# Side-chain changes in a nanobody directed at an Actinomycetota toxin

Target, an Actinomycetota toxin or possibly one domain of it: MLERITVHPRITRRHPDIQAADVEPAWRSAIAVRRRNYDPPEYYAAAGADSHGRLLEMVGVELDDGSLLIFHAMRLTDKMAQELQVRREST

Starting binder, a 119-residue nanobody (VHH): EVQLVESGGGVVQPGGSLRLSCAASGSIPRILLMAWYRQAPGKQRELVALITNAGDRLSADSVKGRFTISRVNAKDTVYLQMNSLRPEDTALYYCYMKSSYGGPHTTYWGQGTLVTVSS

Predicted complex (target, then binder):
Amino acid sequence: MLERITVHPRITRRHPDIQAADVEPAWRSAIAVRRRNYDPPEYYAAAGADSHGRLLEMVGVELDDGSLLIFHAMRLTDKMAQELQVRREST
Amino acid sequence: EVQLVESGGGVVQPGGSLRLSCAASGSIPRILLMAWYRQAPGKQRELVALITNAGDRLSADSVKGRFTISRVNAKDTVYLQMNSLRPEDTALYYCYMKSSYGGPHTTYWGQGTLVTVSS
Repeated sequence: MLERITVHPRITRRHPDIQAADVEPAWRSAIAVRRRNYDPPEYYAAAGADSHGRLLEMVGVELDDGSLLIFHAMRLTDKMAQELQVRREST
Repeated sequence: EVQLVESGGGVVQPGGSLRLSCAASGSIPRILLMAWYRQAPGKQRELVALITNAGDRLSADSVKGRFTISRVNAKDTVYLQMNSLRPEDTALYYCYMKSSYGGPHTTYWGQGTLVTVSS
């Protein structure tokens, strides 16, 4: 059970269009997650929706105390979608 | 509580087509996205296709060009058109919806509809 998630404050400074309150829920109900590495600390890439239905990409790192620090979030890019093995469809 | 109900699963030959449907048993306000996931025996559940409230679509690389998600405007109904079906598409297919109502984000899952692709 993942008990604690911390959202790094640099996210909203770098991306003012991202609401900090959306990041943890977007991660907890992520539509796709992949582990980036096997050696500690473990890094994870994820995609999830914000409160407006926009897809976010996020990166988190598992800390020694078992908590997750999300230190990157922005609008989902094609590069991250490819990493998560999903593809944007043109309409 | 509101439940999602899938339909349209069945047995089909390779190269065939199926259309899955999903409807909510009641109203779900402020739906952010609707999706289909699938789970084959011995595998983890995976995203198949997703459509956001803005109409943006994602699909898994494994179904690229073969599956199309769609929704009916102003209704809590989502479809998955599956073409050129392959034996590896055999799985239990789950409907999923995410809403901003009733908490930070509320998620809804269906019970699943079985798709079997075999000759």

The site comprised a target helix bearing Pro25 and Ser29, the strand residue Ile31, a strand–loop–strand segment from Ala49 to Leu55, and a C-terminal stretch from Gln85 to Glu89. The starting binder met it with all three complementarity-determining regions (CDRs) and part of its framework. Numbering is sequential along each chain and follows no antibody scheme. All structures and effects on binding were computed, and none was measured.

## 1. p.Leu58Arg + p.Tyr96Trp

Binder Leu58 in CDR2 rested against target Val86 and Arg88, and binder Tyr96 in CDR3 grazed target Ser29. Relative to the starting binder, the first running best, predicted affinity was sharply lowered. No reliable complex emerged. A positive charge near target Arg88 or a bulkier ring at binder position 96 may have interfered, but the changes were not separated.

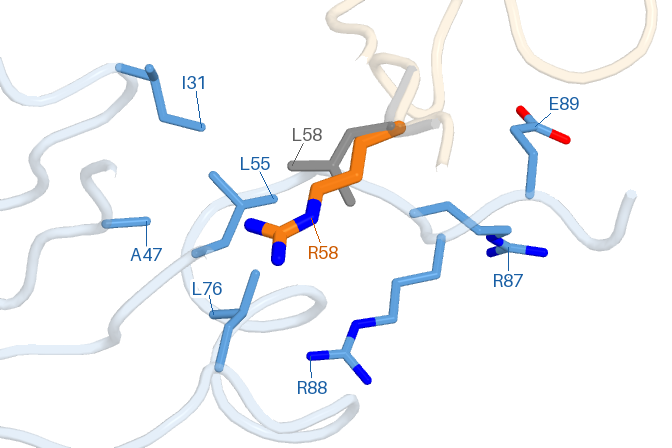
p.Leu58Arg overlaid on the earlier pose near target Leu55, Arg87 and Arg88, with the old side chain gray, the new one orange and target residues blue. In every panel, a dashed line is a polar contact in that particular model; a bond that most other predictions lack is treated as absent in the text.

## 2. p.Leu32Phe + p.Thr52Leu + p.Asn53Tyr + p.Arg57Gly

Binder Leu32 in CDR1 lay against target Ser51, His52 and Gly53. In CDR2, Thr52 touched target Leu55, Asn53 brushed target His52 and Gly53, and Arg57 paired its backbone with target Glu89. This variant gave a large predicted loss of affinity. Its position on the target was uncertain, perhaps because larger side chains crowded the target loop or glycine loosened CDR2.

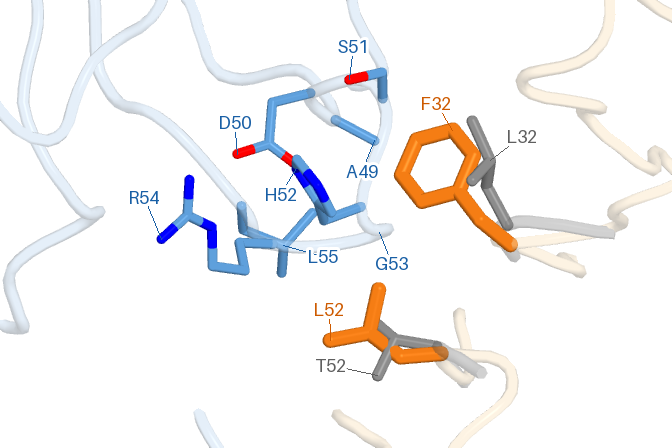
p.Leu32Phe + p.Thr52Leu overlaid on the earlier pose, with target Ala49 to Leu55.

## 3. p.Asp56Glu

Binder Asp56 in CDR2 had no persistent contact with the target. The variant looked like a better binder in the prediction and became the running best. Glu56 lay against target Leu55 and formed a salt bridge with target Arg88. The extra methylene probably brought the same negative charge within reach of the arginine while adding some nonpolar contact.

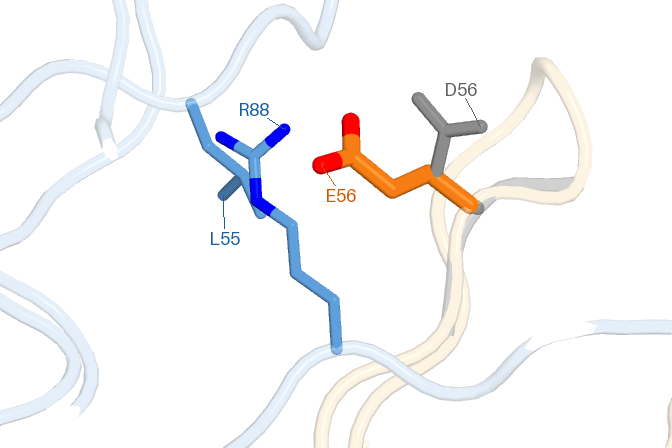
p.Asp56Glu, with target Leu55 and Arg88.

## 4. p.Leu33Ser

Binder Leu33 in CDR1 made only glancing contact with target Ile31 and Ala49. Following this change, the binder was expected to bind much less tightly. Ser33 had no lasting contact, binder Leu32 left target His52 and Gly53, and binder Tyr37 lost its hydrogen bond to the target Ile31 backbone. New CDR2 hydrogen bonds to the backbone of target Gly53 and Leu55 did not compensate. Leucine may have supported the local packing more than its light contacts suggested.

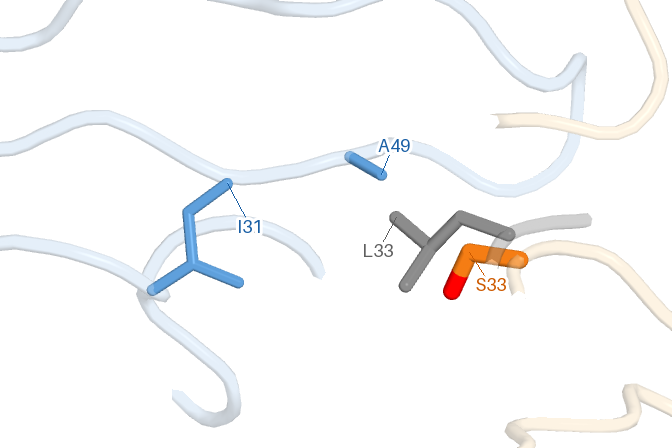
p.Leu33Ser, with target Ile31 and Ala49.

## 5. p.Leu32Tyr + p.Thr52Ile + p.Glu56Trp + p.His105Glu

Binder Leu32 covered the target loop around His52, Thr52 touched target Leu55, and Glu56 bridged to target Arg88. Binder His105 in CDR3 met target Pro25 and Asp50. Against the running best, computed affinity fell steeply, and no dependable binding geometry was found. Removing the salt bridge and placing a carboxylate near target Asp50 were both plausible causes.

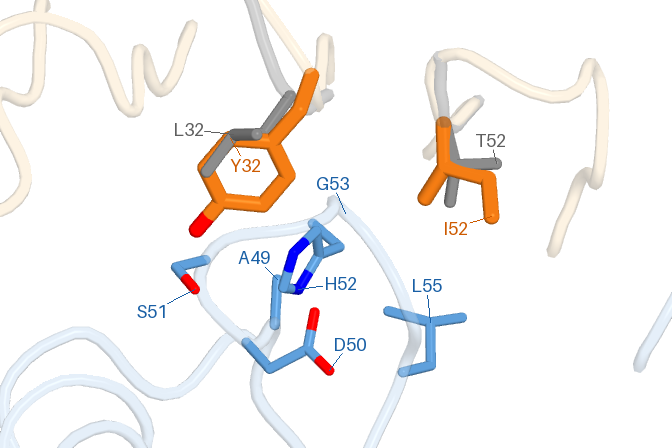
p.Leu32Tyr + p.Thr52Ile overlaid on the earlier pose, with target Ser51, His52, Gly53 and Leu55.

## 6. p.Leu32Ile + p.Leu33Tyr + p.Thr52Val + p.Leu58Ile

Binder Leu32 contacted target Ser51 to Gly53, Leu33 skimmed target Ile31 and Ala49, and Thr52 met target Leu55. Binder Leu58 sat against target Leu55, Leu76 and Arg88. The predicted result was a large affinity loss.

Binder Ile32 retained only target Ser51, and binder Ile58 shifted to target Ile31, Arg87 and Arg88. Binder Tyr33 pressed on target Ile31 and Ala49, Val52 added target Gly53, and Tyr37 lost its hydrogen bond. Shape may have mattered as much as hydrophobicity, although no single change could be blamed.

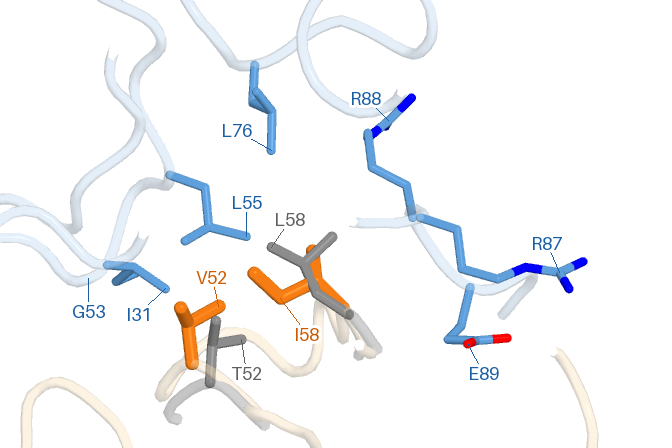
p.Leu58Ile + p.Thr52Val, with target Ile31, Gly53, Leu55 and Arg88.

## 7. p.Leu50Phe

Binder Leu50 in CDR2 lay against the hydrophobic target residues Ile31 and Leu55. The variant looked like a far weaker binder than the running best in the model. It could not be placed with confidence, which suggested that the rigid ring was hard to accommodate with this set of surrounding residues.

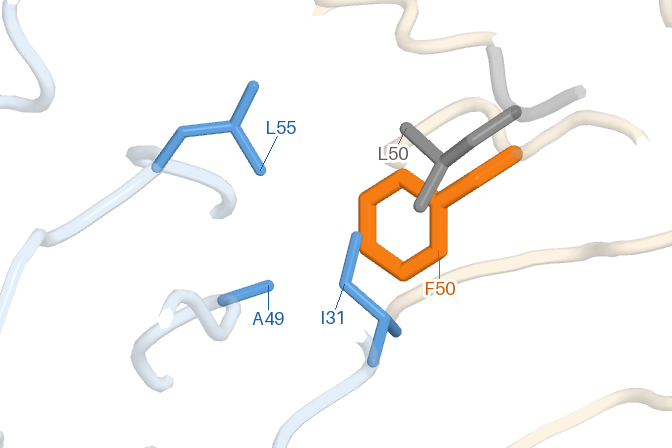
p.Leu50Phe, with target Ile31, Ala49 and Leu55.

## 8. p.Leu33Asn

Binder Leu33 sat at the fringe of target Ile31 and Ala49. With asparagine there, the binder was predicted to bind less tightly. Asn33 only brushed target Ala49. As with serine, binder Leu32 and Tyr37 lost contacts while CDR2 gained hydrogen bonding to target Gly53. The milder loss may have reflected asparagine's closer match to leucine in size, though its polar amide was probably a poor partner for this nonpolar patch.

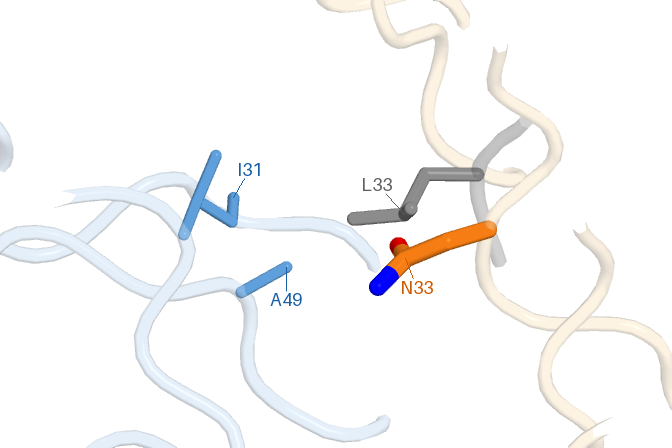
p.Leu33Asn, with target Ile31 and Ala49.

## 9. p.Leu32Gln + p.Leu50Tyr

Binder Leu32 leaned on target Ser51 to Gly53, and binder Leu50 on target Ile31 and Leu55. Relative to the running best, modelled affinity was greatly reduced, with no well-defined complex. Both changes put polar groups where leucine had made contact, and the cost of burying either could have contributed.

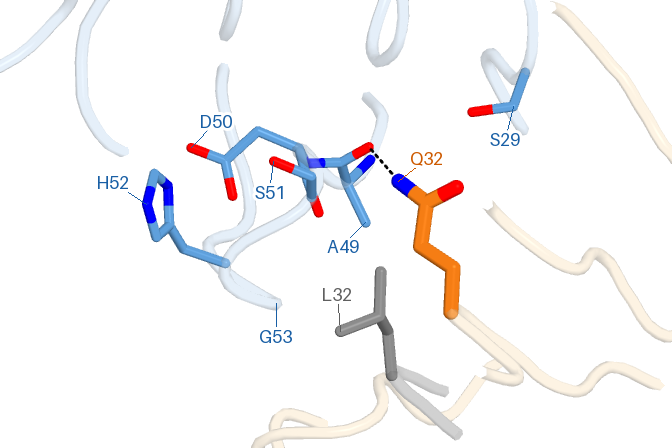
p.Leu32Gln, with target Ser29 and Ala49 to Gly53.

## 10. p.Leu50Trp + p.Arg57Phe

Binder Leu50 touched target Ile31 and Leu55, while binder Arg57 lay along target Glu89 and hydrogen-bonded to it through the backbone. The pair gave a large predicted drop in affinity. The binding arrangement was unresolved. Tryptophan may have been too large, and phenylalanine removed a positive charge beside the target's glutamate.

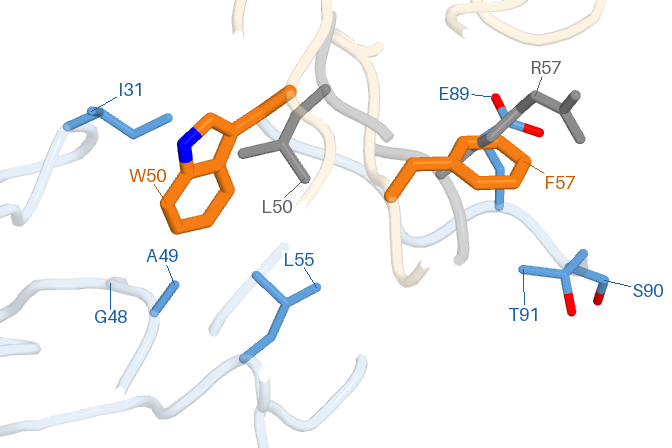
p.Leu50Trp + p.Arg57Phe, with target Ile31, Leu55 and Glu89.

## 11. p.Leu58Asp

Binder Leu58 was nestled against target Leu55, Leu76 and Arg88. The aspartate variant looked much worse than the running best in predicted binding, and no trustworthy pose was obtained. Despite the nearby arginine, this position appeared to need nonpolar bulk, which a short, charged side chain could not supply.

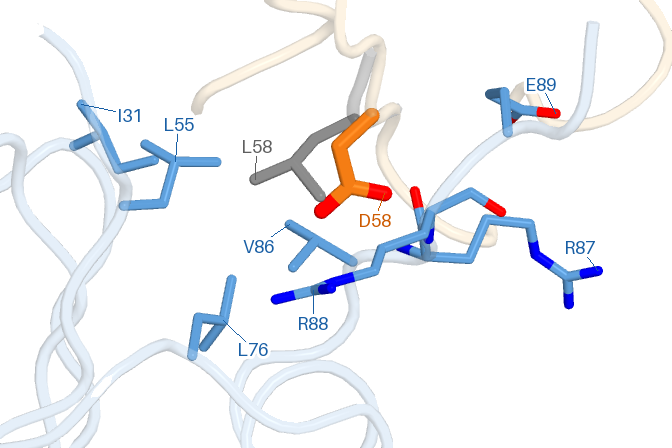
p.Leu58Asp overlaid on the earlier pose, with target Leu55, Leu76 and Arg88.

## 12. p.Leu50Met

Binder Leu50 spanned target Ile31 and Leu55. After the change to methionine, the binder was expected to hold the target far less tightly. Met50 kept the same partners. Binder Leu32 traded target His52 for Asp50, binder Thr52 gained a hydrogen bond to target Gly53, and binder Glu56 gained a salt bridge with target Arg75. These contacts did not explain the loss.

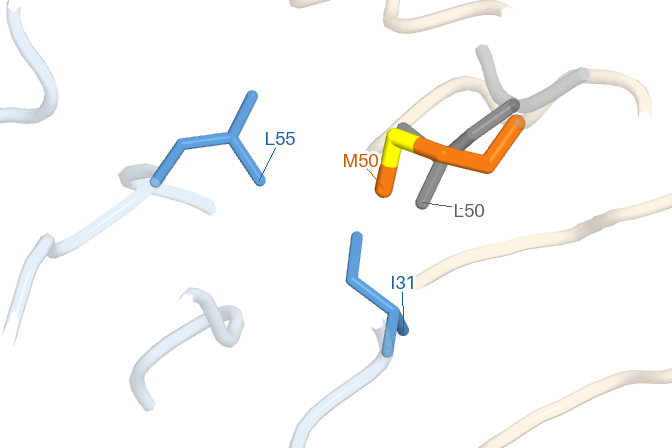
p.Leu50Met, with target Ile31 and Leu55.

## 13. p.Leu32Lys + p.Asn53Ser + p.Arg57Tyr + p.Leu58Val

Binder Leu32 abutted target Ser51 to Gly53, and Asn53 hydrogen-bonded to the target His52 backbone. Binder Arg57 paired with target Glu89, and Leu58 contacted target Leu55, Leu76 and Arg88. Predicted affinity was lowered substantially, and the binder found no convincing placement. Charge at binder position 32 or reduced bulk at 58 could have been responsible, but neither was isolated.

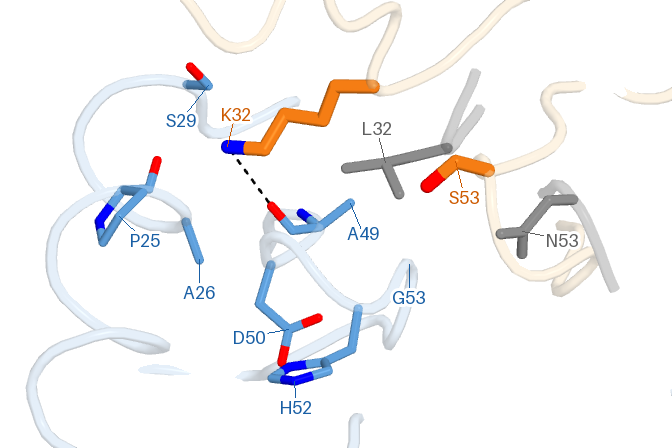
p.Leu32Lys + p.Asn53Ser, with target Asp50, His52 and Gly53.

## 14. p.Ser59Gly + p.Thr106Val

Binder Ser59 in CDR2 paired its backbone with target Arg87 and also touched and hydrogen-bonded to target Glu89. Binder Thr106 in CDR3 had no stable target contact. The variant gave a predicted affinity gain and was carried forward as the running best.

Gly59 kept the backbone bond but lost target Glu89, and Val106 remained without a steady partner. The contacts offered no reason for the gain, though they suggested that the serine side chain was dispensable.

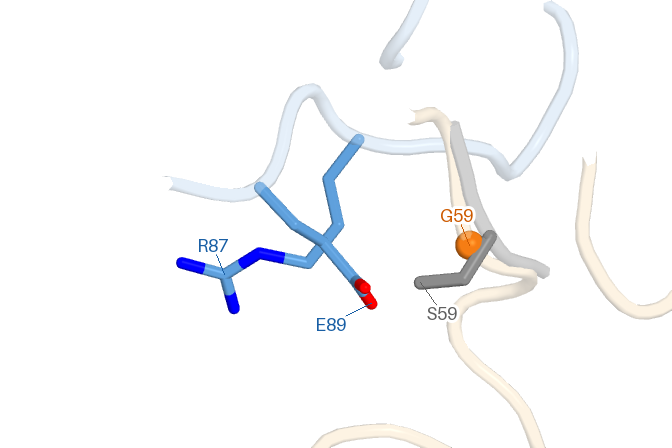
p.Ser59Gly, with target Arg87 and Glu89.

## 15. p.Leu50Phe + p.Asn53Ser + p.Gly59Ser + p.Lys98Gln

Binder Leu50 contacted target Ile31 and Leu55, while Asn53 and Gly59 hydrogen-bonded to the backbone of target His52 and Arg87, respectively. Binder Lys98 in CDR3 hydrogen-bonded to target Ser29. In the prediction this variant looked like a stronger binder, and it replaced the running best.

Phe50 kept leucine's partners, the restored Ser59 kept the backbone pairing, Ser53 only grazed the target loop, and Gln98 bonded to the target Ser29 backbone. Binder Thr52 and Ala54 gained hydrogen bonds to the target Gly53 backbone, and binder Leu33 settled against target Ile31. Losses included the binder Tyr37 hydrogen bond and contacts with target His52 and Leu76.

Because p.Leu50Phe alone had fared badly in design 7, the ring's fit probably depended on the accompanying changes or the inherited Val106. None could be credited individually.

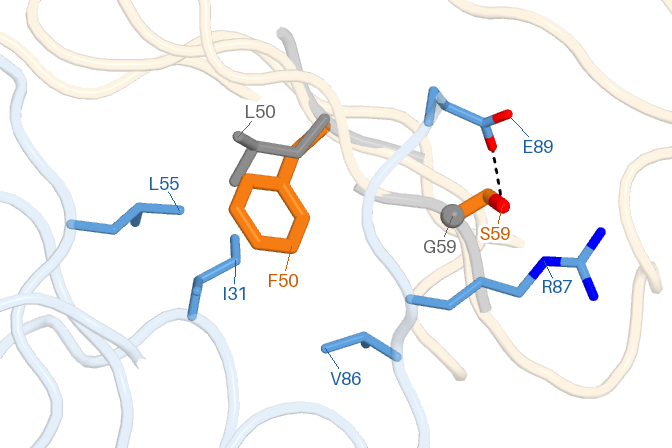
p.Gly59Ser + p.Leu50Phe, with target Ile31, Leu55 and Arg87.

## 16. p.Ser53Tyr + p.Ala54Arg + p.Glu56Met + p.His105Asn

Binder Ser53 brushed the target loop, Ala54 paired with target Gly53 and touched target Arg54, and Glu56 engaged target Leu55 and Arg88. Binder His105 rested on target Pro25, Ser29 and Ala49. Following these changes, much weaker binding was predicted.

The binder adopted a different pose. Its Arg54 formed a salt bridge with target Glu42, Met56 met target Glu62 and Leu68, Asn105 grazed target Arg35 and Arg36, and Tyr53 had no steady partner. Losing the glutamate and adding a positive charge beside target Arg54 may have disfavored the original site.

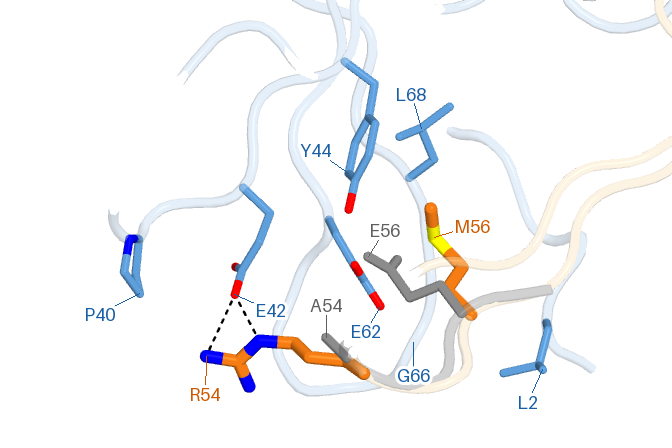
p.Glu56Met + p.Ala54Arg, with the old binder overlaid on the new pose beside target Glu42, Glu62 and Leu68.

## 17. p.Leu33Val

Binder Leu33 now lay firmly against target Ile31. Relative to the running best, computed affinity was lowered. Val33 only skimmed target Ile31 and Ala49. Binder Tyr37 regained its hydrogen bond, but it and Tyr96 lost their packing with target Ile31, and binder Ala54 lost its backbone pairing. Valine, though nonpolar, seemed too short to hold this cluster together.

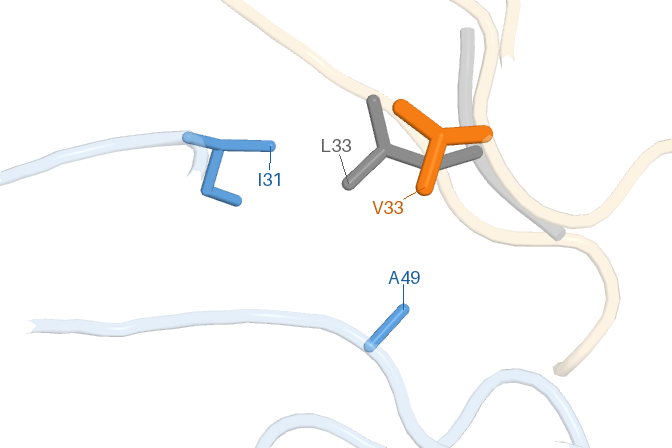
p.Leu33Val, with target Ile31 and Ala49.

## 18. p.Leu58Glu + p.Gln98Ser

Binder Leu58 contacted target Leu55 and Val86 to Arg88, and binder Gln98 hydrogen-bonded to the target Ser29 backbone. The variant gave a large predicted affinity loss. Glu58 kept only target Arg87, and Ser98 had no persistent contact. Binder Ser59 and Asp61 lost their backbone bonds to target Arg87 and Gln85, despite some gains elsewhere. As in design 11, an acid at binder position 58 probably undermined the packing, though the shorter Ser98 may have contributed.

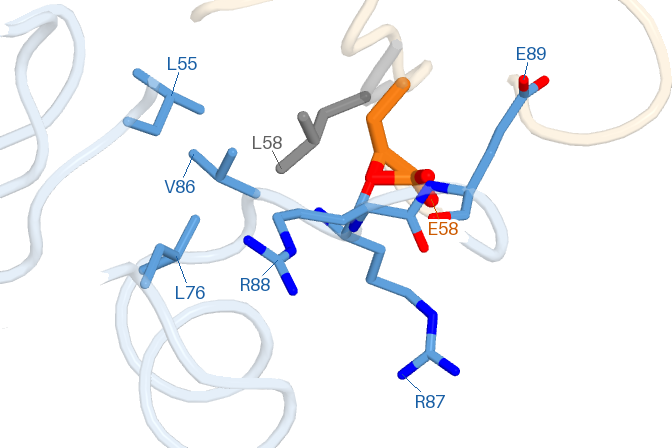
p.Leu58Glu, with target Leu55, Val86, Arg87 and Arg88.

## The best design and what the predictions favored

Design 15 was the best overall, with a confidently modelled interface and far better predicted binding than the start. It carried p.Leu50Phe + p.Asn53Ser + p.Asp56Glu + p.Lys98Gln + p.Thr106Val.

Final sequence: EVQLVESGGGVVQPGGSLRLSCAASGSIPRILLMAWYRQAPGKQRELVAFITSAGERLSADSVKGRFTISRVNAKDTVYLQMNSLRPEDTALYYCYMQSSYGGPHVTYWGQGTLVTVSS

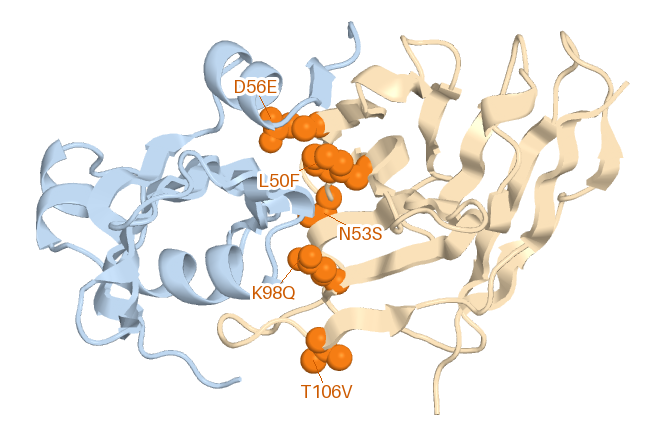
The final complex, with the target pale blue, the binder pale orange and side chains that differ from the start as orange spheres.

The predictions favored a close-fitting hydrophobic cover over target Ile31 and Leu55, supplied by binder Leu33, Tyr37, Leu47, Phe50, Leu58 and Tyr96. Leucine was preferred at binder positions 33 and 58, and phenylalanine suited position 50 only alongside other changes. Binder Leu32 on the target loop was never bettered, although it was never changed alone.

Around this core, the favored binder paired its backbone at positions 54, 57, 59 and 61 with target Gly53, Glu89, Arg87 and Gln85, respectively. The only gain traced to a single change came from an acid at position 56 long enough to reach target Arg88. Binder Gln98 and His105 covered the target helix, with their individual value untested.

The predictions argued against shorter or polar side chains at binder position 33, charge at 58, lone replacements of Leu50, and several bulky substitutions at once in CDR1 and CDR2.